# Substitutions in a nanobody against an LprI family protein

The target was a lysozyme inhibitor LprI family protein from Aggregatibacter aphrophilus.

Target sequence (possibly a single domain): MIKYFEKYKVELNKSFKELVKVDENKLVIDSFKKSQILWNKFIIEDCKFMNSPMSLTQGEGYIIVYYECLEGHYNTRIKQINKMVDYIK

Starting nanobody, numbered sequentially rather than by an antibody scheme: DVQLVESGGGLVNPGGSLRLSCAASGRTDIIFAVGWFRQAPGKEREFVVAILFDGTTRDAVSLEGRFTISRDNAKNTVYLQINSLRPEDTAVYYCASALIVVGDGPIEPSDIDYWGQGTLVTVSS

All structures and binding outcomes here were predicted by computation, and none was measured in an experiment.

## Mutant 1

With Val101Pro and Gly103Tyr in CDR3, predicted binding trailed that of the starting design, which remained the reference. Val101 had grazed the target's Asn40, and the Gly103 backbone had hydrogen-bonded to it. The mutant could not be placed reliably, so its contacts were unknown. Proline restricts the backbone and tyrosine adds bulk, and either may have disturbed the loop.

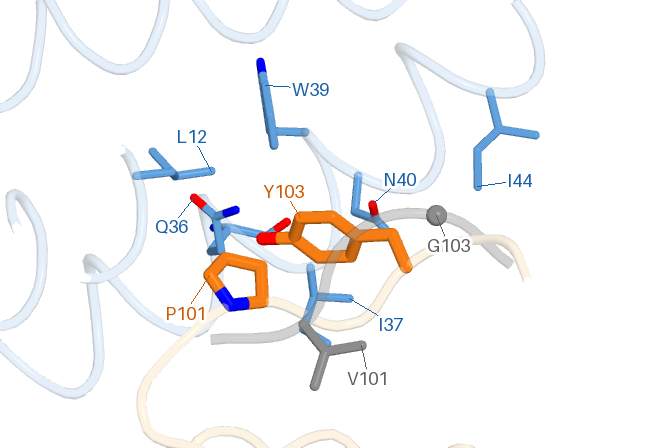
Val101Pro and Gly103Tyr laid onto the earlier pose near target Trp39 and Asn40, with old side chains gray, new ones orange and target residues blue. The close-ups each come from a single predicted structure, whose polar contacts are dashed; the text follows the consensus of the predictions, so the two can differ.

## Mutant 2

The CDR2 substitutions Asp54Tyr and Thr56Ile brought a loss of predicted affinity. Asp54 had rested against the target's Ile37 and formed a salt bridge with Lys41, which Thr56 brushed. No dependable pose emerged, but neither new side chain could have supplied the negative charge for that bridge.

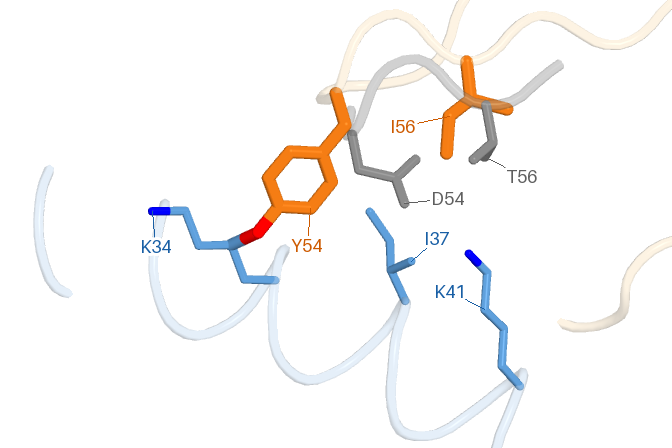
Asp54Tyr and Thr56Ile near target Lys34, Ile37 and Lys41.

## Mutant 3

After Glu108Tyr in CDR3, predicted affinity was about the same. The glutamate had made no lasting contact, and the tyrosine only skimmed the target's Lys9. Neither seemed to contribute much, and the reference was kept.

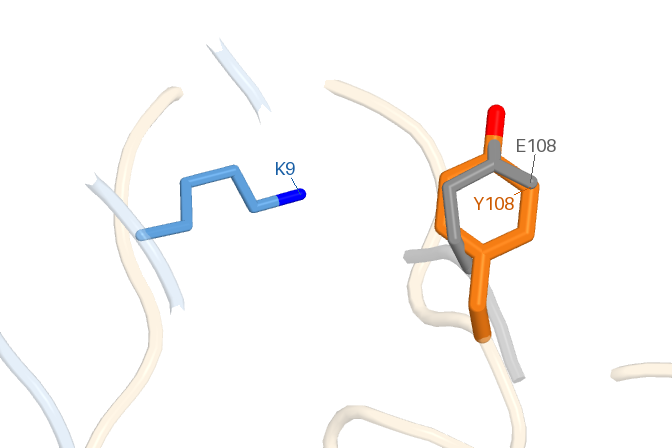
Glu108Tyr near target Lys9.

## Mutant 4

With Val102Leu and Asp111Trp in CDR3, predicted affinity stood above that of the reference. Val102 had lain against the target's Lys9, Trp39 and Tyr74, and the longer leucine exchanged Trp39 for Leu12. Trp111 gave up the aspartate's salt bridge to Lys9, but leaned on that lysine, made a backbone hydrogen bond with it and hydrogen-bonded to the target's Glu6.

Elsewhere, binder Ile100 reached the target's Phe16 and Phe32, and binder Phe53 reached Lys34. Broader packing probably outweighed the lost charge pair, though the two substitutions could not be credited separately. This mutant became the reference.

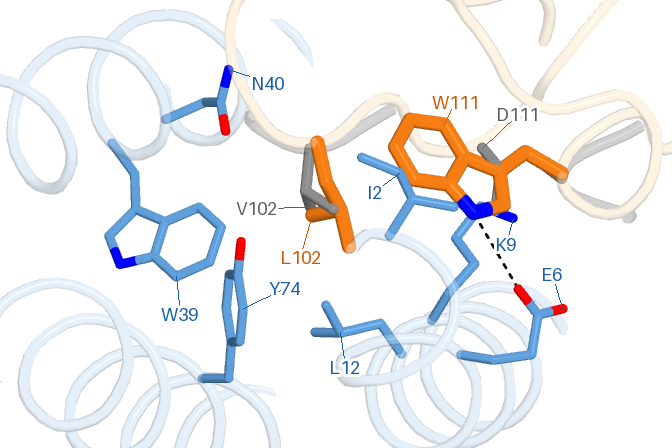
Val102Leu and Asp111Trp near target Glu6, Lys9, Leu12 and Tyr74.

## Mutant 5

The Ser110Asp and Trp111Asp form was predicted to grip the target less tightly. Restoring Asp111 recovered the salt bridge to the target's Lys9 but surrendered the tryptophan's packing and hydrogen bonds. Asp110 lost the serine's hydrogen bond to the target's Glu6, and binder Glu108 left Ile2. Two more carboxylates near a glutamate were plausibly unfavorable.

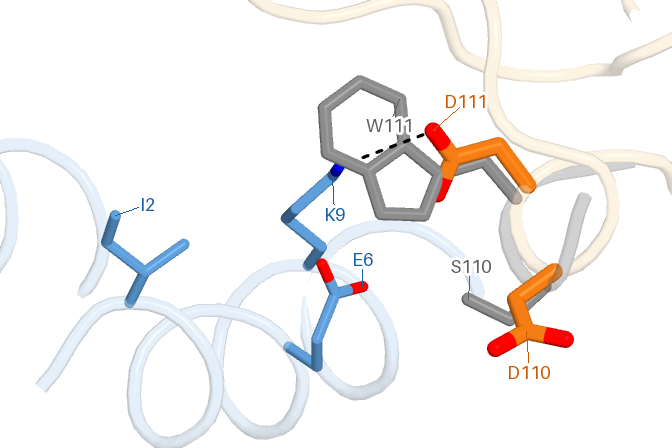
Ser110Asp and Trp111Asp near target Ile2, Glu6 and Lys9.

## Mutant 6

Predicted binding by the Asp104Ile and Glu108Val mutant fell short of the reference. In CDR3, Ile104 kept the aspartate's contact with the target's Ile44 and added Phe5 and Leu70. Val108, however, lost the glutamate's contact with Ile2 and only grazed Glu6. Binder Val101 gained a backbone hydrogen bond to Asn40, while Ile100 left the target's Gln36 and Leu102 left its Leu12. The new hydrophobic contacts may have come at the expense of the loop's central fit.

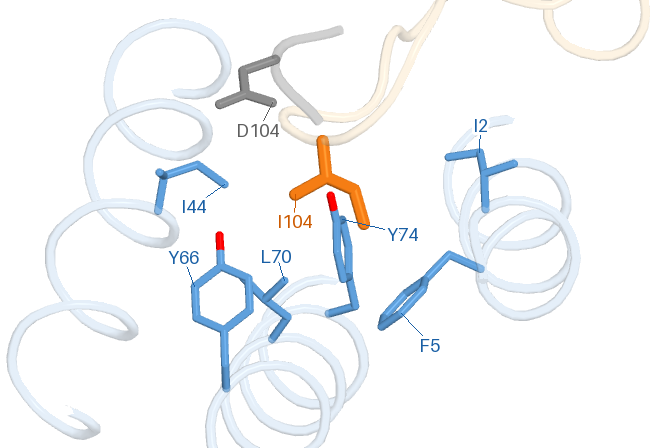
Asp104Ile near target Phe5, Ile44 and Leu70, with the old binder laid onto the new pose.

## Mutant 7

Glu108Arg produced a gain in predicted affinity. Where the glutamate had rested against the target's Ile2, the arginine formed a salt bridge with Glu6. A long, positive side chain apparently suited this acidic neighbor, offering a pairing that glutamate, tyrosine and valine could not. Arg108 was carried into the new reference.

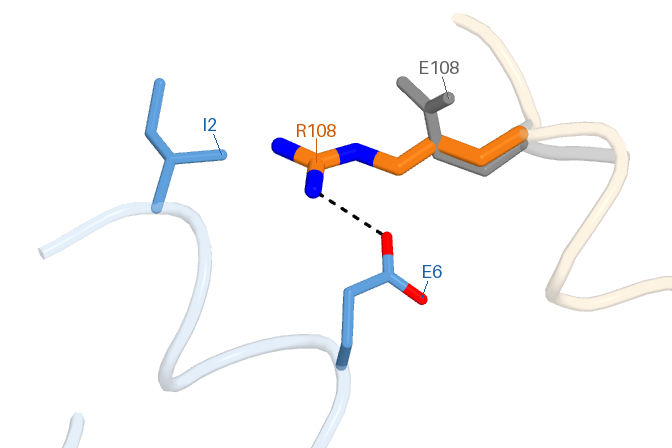
Glu108Arg near target Ile2 and Glu6.

## Mutant 8

After Ile100Val and Ile112Val in CDR3, predicted affinity was lower. Ile100 had made backbone hydrogen bonds with the target's Lys9 and Asn13 and nestled among its Leu12, Phe16, Phe32 and Gln36. Val100 touched Lys9, Leu12 and Phe16 without those bonds. Position 112 made no persistent contact in either form.

The binder's own Phe32 also lost the target's Phe16 and Phe32, and binder Leu99 lost Asn13. Although binder Leu52 gained Ile37, the central packing appeared to have loosened.

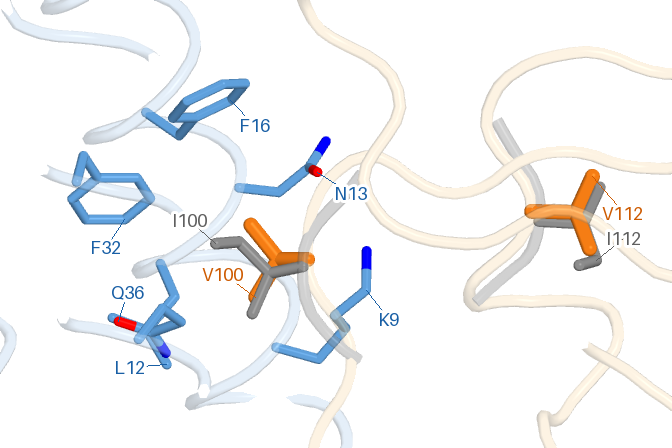
Ile100Val and Ile112Val, shown with target Leu12, Phe16, Phe32 and Gln36.

## Mutant 9

With Ile100Gln and Arg108His, predicted affinity stood below that of the reference. Gln100 touched the target's Lys9 and hydrogen-bonded to Gln36, but lost the isoleucine's hydrophobic contacts and backbone bonds. His108, shorter than arginine and usually uncharged, lost the bridge to the target's Glu6. Either change could have been costly.

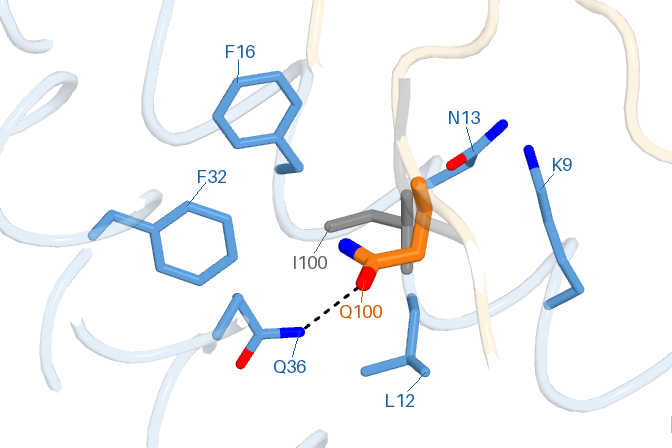
Ile100Gln near target Lys9, Leu12, Phe16 and Gln36.

## Mutant 10

The form carrying Arg27Pro in CDR1 and Asp104Gln was predicted to hold the target far less tightly. Arg27 had only brushed the target's Val20, Lys26 and Ile29, and proline made no stable contact. Gln104 lay against the target's Lys41 instead of Ile44. Binder Ile31 lost its backbone hydrogen bond to Lys33, and binder Phe32 lost the target's Phe16 and Phe32. Despite some new contacts elsewhere, this suggested that proline may have reshaped CDR1, though Gln104 could have shared the blame.

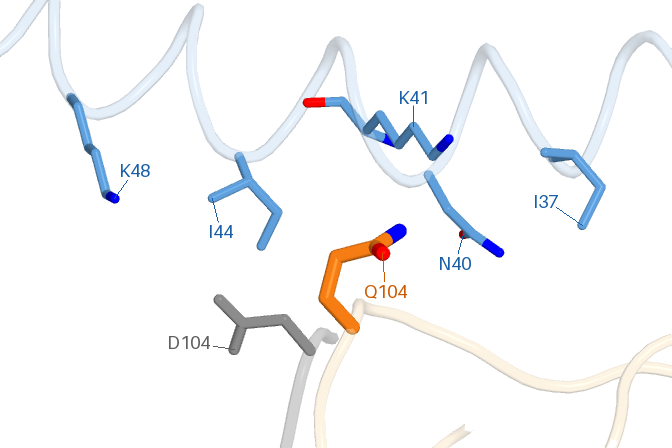
Asp104Gln near target Lys41, Ile44 and Lys48.

## Mutant 11

With Phe32Tyr in CDR1 and Leu102Val, predicted binding lagged behind the reference. Tyr32 kept the target's Lys33, Gln36 and Ile37 and hydrogen-bonded to the Ile37 backbone, but lost its Phe16 and Phe32. Val102 traded the target's Leu12 for Phe5. Both substitutions thus withdrew from the hydrophobic center, which the new hydrogen bond apparently did not offset.

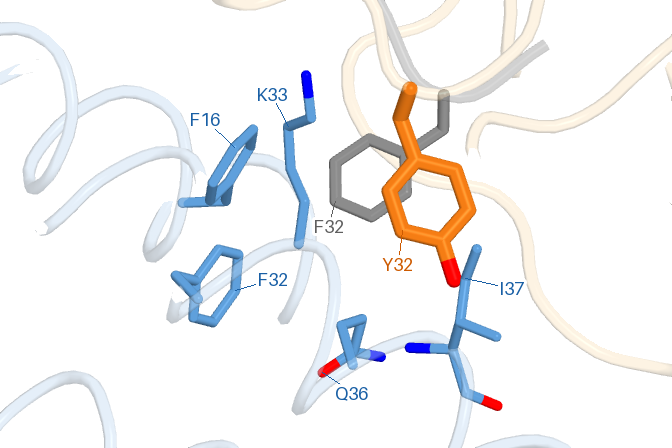
Binder Phe32Tyr near target Phe16, Phe32 and Ile37.

## Mutant 12

Arg27Ser with Ile100Lys caused a large loss of predicted affinity. The mutant's pose was too uncertain to give contacts. Arg27 had been peripheral, whereas Ile100 had sat among the target's Leu12, Phe16 and Phe32. A charge in that nonpolar patch was the likelier problem, although it was not tested alone.

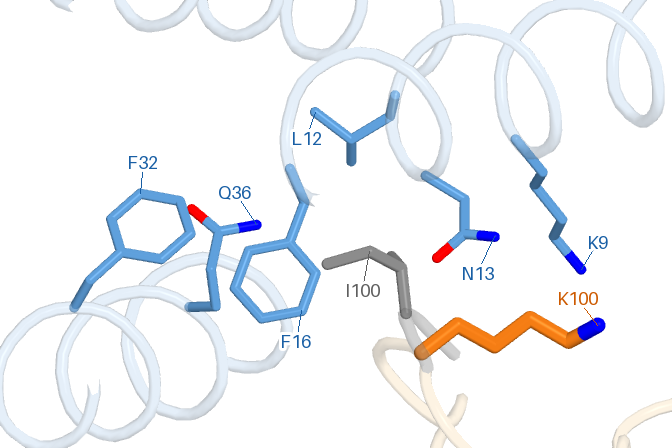
Ile100Lys near target Leu12, Phe16 and Phe32.

## Mutant 13

After Thr56Ser in CDR2 and Leu99Phe in CDR3, the modelled affinity was lower. Ser56 lost a faint contact with the target's Lys41, while Phe99 met the same Asn13, Phe16 and Lys17 as leucine had. Binder Ile100 lost its backbone hydrogen bond to Asn13, perhaps nudged by the ring, but the contacts otherwise explained little.

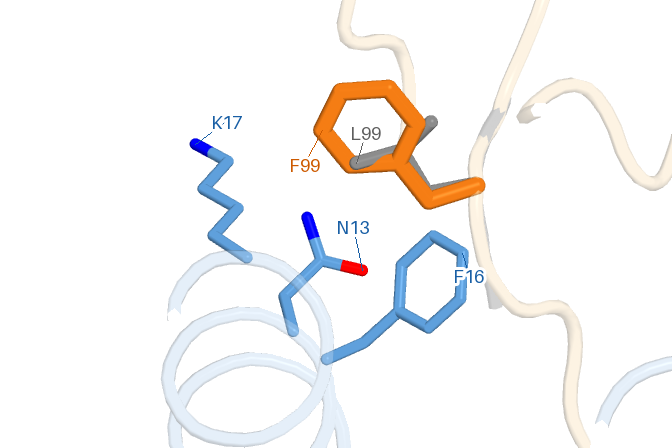
Leu99Phe near target Asn13, Phe16 and Lys17.

## Mutant 14

With Ile100Leu and Leu102Phe, predicted affinity lay below that of the reference. Leu100 touched the target's Leu12, Asn13 and Phe16, but lost its Phe32 and Gln36 along with the backbone bonds. Phe102 reached nothing beyond leucine's partners, and binder Ile30, Asp54 and Leu99 each shed contact. Shape seemed to matter as well as hydrophobicity.

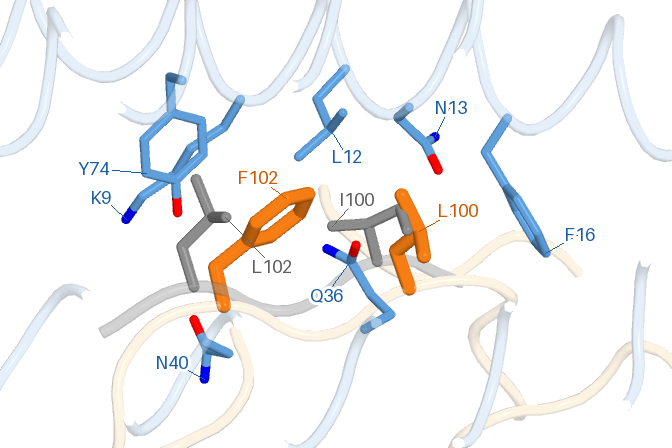
Ile100Leu and Leu102Phe near target Leu12, Phe16 and Tyr74.

## Mutant 15

The form with Ile100Val alone was predicted to bind less tightly. Valine kept the backbone bond to the target's Lys9 and contact with Leu12 and Phe16, but lost its Asn13, Phe32 and Gln36. Binder Phe32 and Leu99 lost the same partners as in mutant 8. In this background, removing one methyl group seemed enough to unsettle the neighbors.

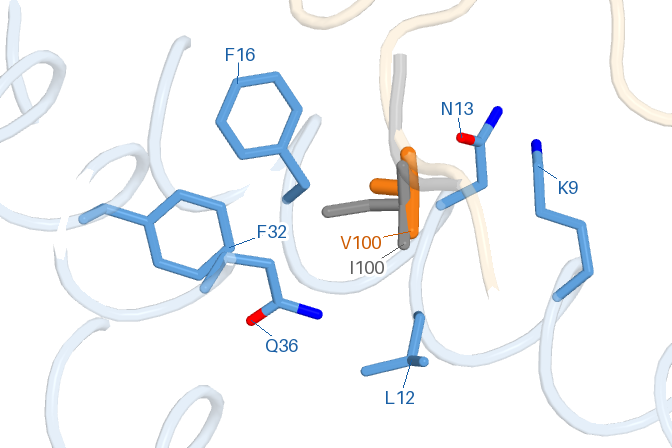
Ile100Val near target Asn13, Phe16, Phe32 and Gln36.

## Mutant 16

Predicted binding by the Ala98Thr and Ile100Val mutant surpassed that of the reference. In CDR3, Ala98 had made no lasting contact, whereas Thr98 hydrogen-bonded to the target's Lys9. Val100 now kept the backbone bonds to Lys9 and Asn13 and touched Leu12, Phe16 and Gln36, though not the target's Phe32. Binder Asp54 left Ile37.

Because Ile100Val alone had been unfavorable, the gain pointed to Thr98, which may have steadied the loop so that valine could fit. Both substitutions entered the reference.

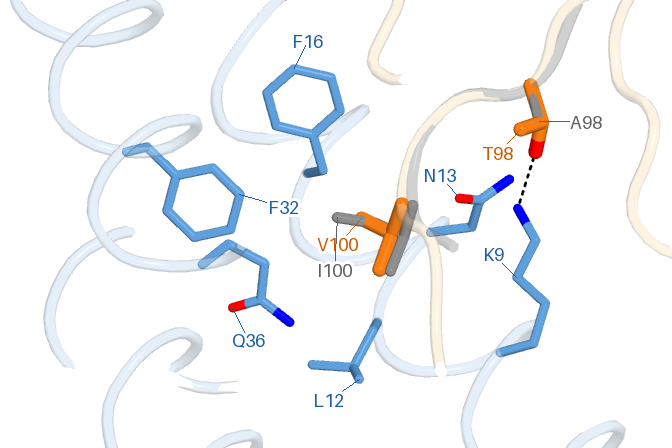
Ala98Thr and Ile100Val near target Lys9, Leu12, Asn13 and Phe16.

## Mutant 17

Asp54Ser with Trp111Glu led to a steep drop in predicted affinity. Ser54 lost the salt bridge to the target's Lys41 and merely brushed Ile37. Glu111 kept the tryptophan's interactions with the target's Lys9 but lost Phe5 and the hydrogen bond to Glu6. Binder Phe32 also left the target's phenylalanines. Weakening two separate anchors probably compounded the damage.

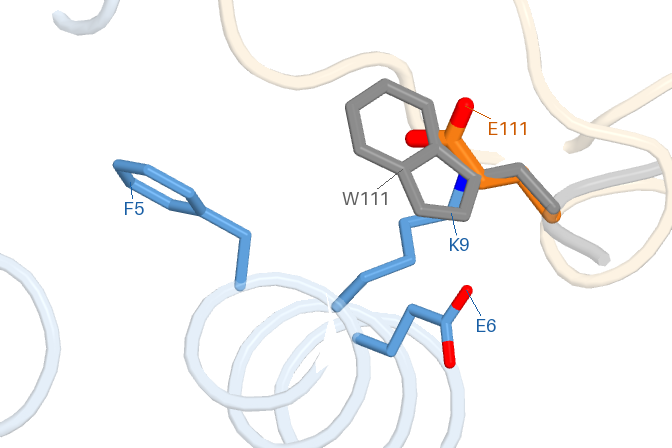
Trp111Glu near target Phe5, Glu6 and Lys9.

## Mutant 18

After Leu99Ala and Arg108Ser, predicted affinity was much lower. Ala99 retained the target's Phe16 but no longer reached Asn13 or Lys17. In this reference, Arg108 had lain along the target's Ile2 and Phe5 and hydrogen-bonded to the Ile2 backbone, whereas serine only skimmed Glu6. Both replacements seemed too short, and arginine's value evidently went beyond a single salt bridge.

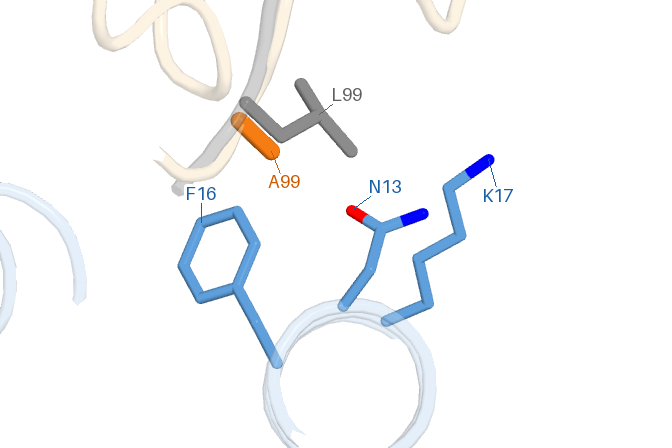
Leu99Ala near target Asn13, Phe16 and Lys17.

## Mutant 19

With Ile31Leu in CDR1 and Ser110Lys in CDR3, predicted affinity stood far below that of the reference. Leu31 preserved the backbone hydrogen bond to the target's Lys33. Lys110 replaced the serine's hydrogen bond to Glu6 with simple contact and formed no salt bridge. Binder Val100 lost the target's Phe16 and Gln36, while Asp54 regained Ile37. These shifts only partly explained so large a drop.

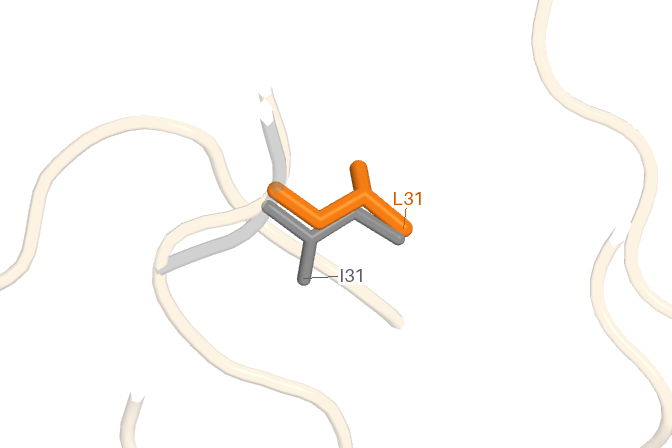
Ile31Leu, with no target residue close enough to be drawn.

## The final design

Mutant 16 was the best overall, carrying Ala98Thr, Ile100Val, Val102Leu, Glu108Arg and Asp111Trp. Its interface was modelled with confidence, and its predicted binding far exceeded that of the starting design.

Final sequence: DVQLVESGGGLVNPGGSLRLSCAASGRTDIIFAVGWFRQAPGKEREFVVAILFDGTTRDAVSLEGRFTISRDNAKNTVYLQINSLRPEDTAVYYCASTLVVLGDGPIRPSWIDYWGQGTLVTVSS

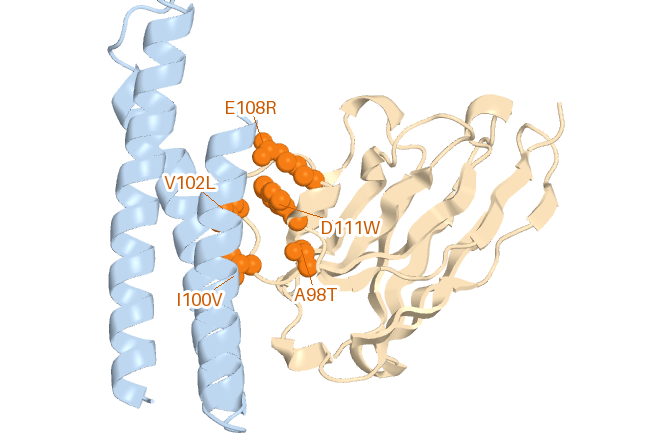
The final complex, with the target pale blue, the binder pale orange and side chains that differ from the start as orange spheres.

## What the predictions favored

At the center, the predictions favored well-fitted nonpolar side chains. Binder Phe32 met the target's Phe16 and Phe32, Leu99 covered Phe16, and Leu102 lay against Leu12 and Tyr74. Position 100 suited a beta-branched residue, either isoleucine or valine accompanied by Thr98, that kept backbone hydrogen bonds to the target's Lys9 and Asn13.

Near the start of the target chain, they favored large side chains that could both pack and hydrogen-bond, namely Arg108 and Trp111, alongside a small hydroxyl at 110 for the target's Glu6. Around the edge, the binder's Asp54, Asp104 and Asp113 paired with target lysines, while the backbones of binder residues 29 and 31 held Lys33 and that of Gly103 held Asn40.

The changes to avoid, mostly inferred from paired substitutions, were polar or charged residues at 100, larger rings or a hydroxyl in the central cluster, shorter side chains at 99, 108 or 111, charges at 110, removal of Asp54 or Asp104, and proline at 27 or 101. New contacts did not appear to compensate for disturbing the central packing.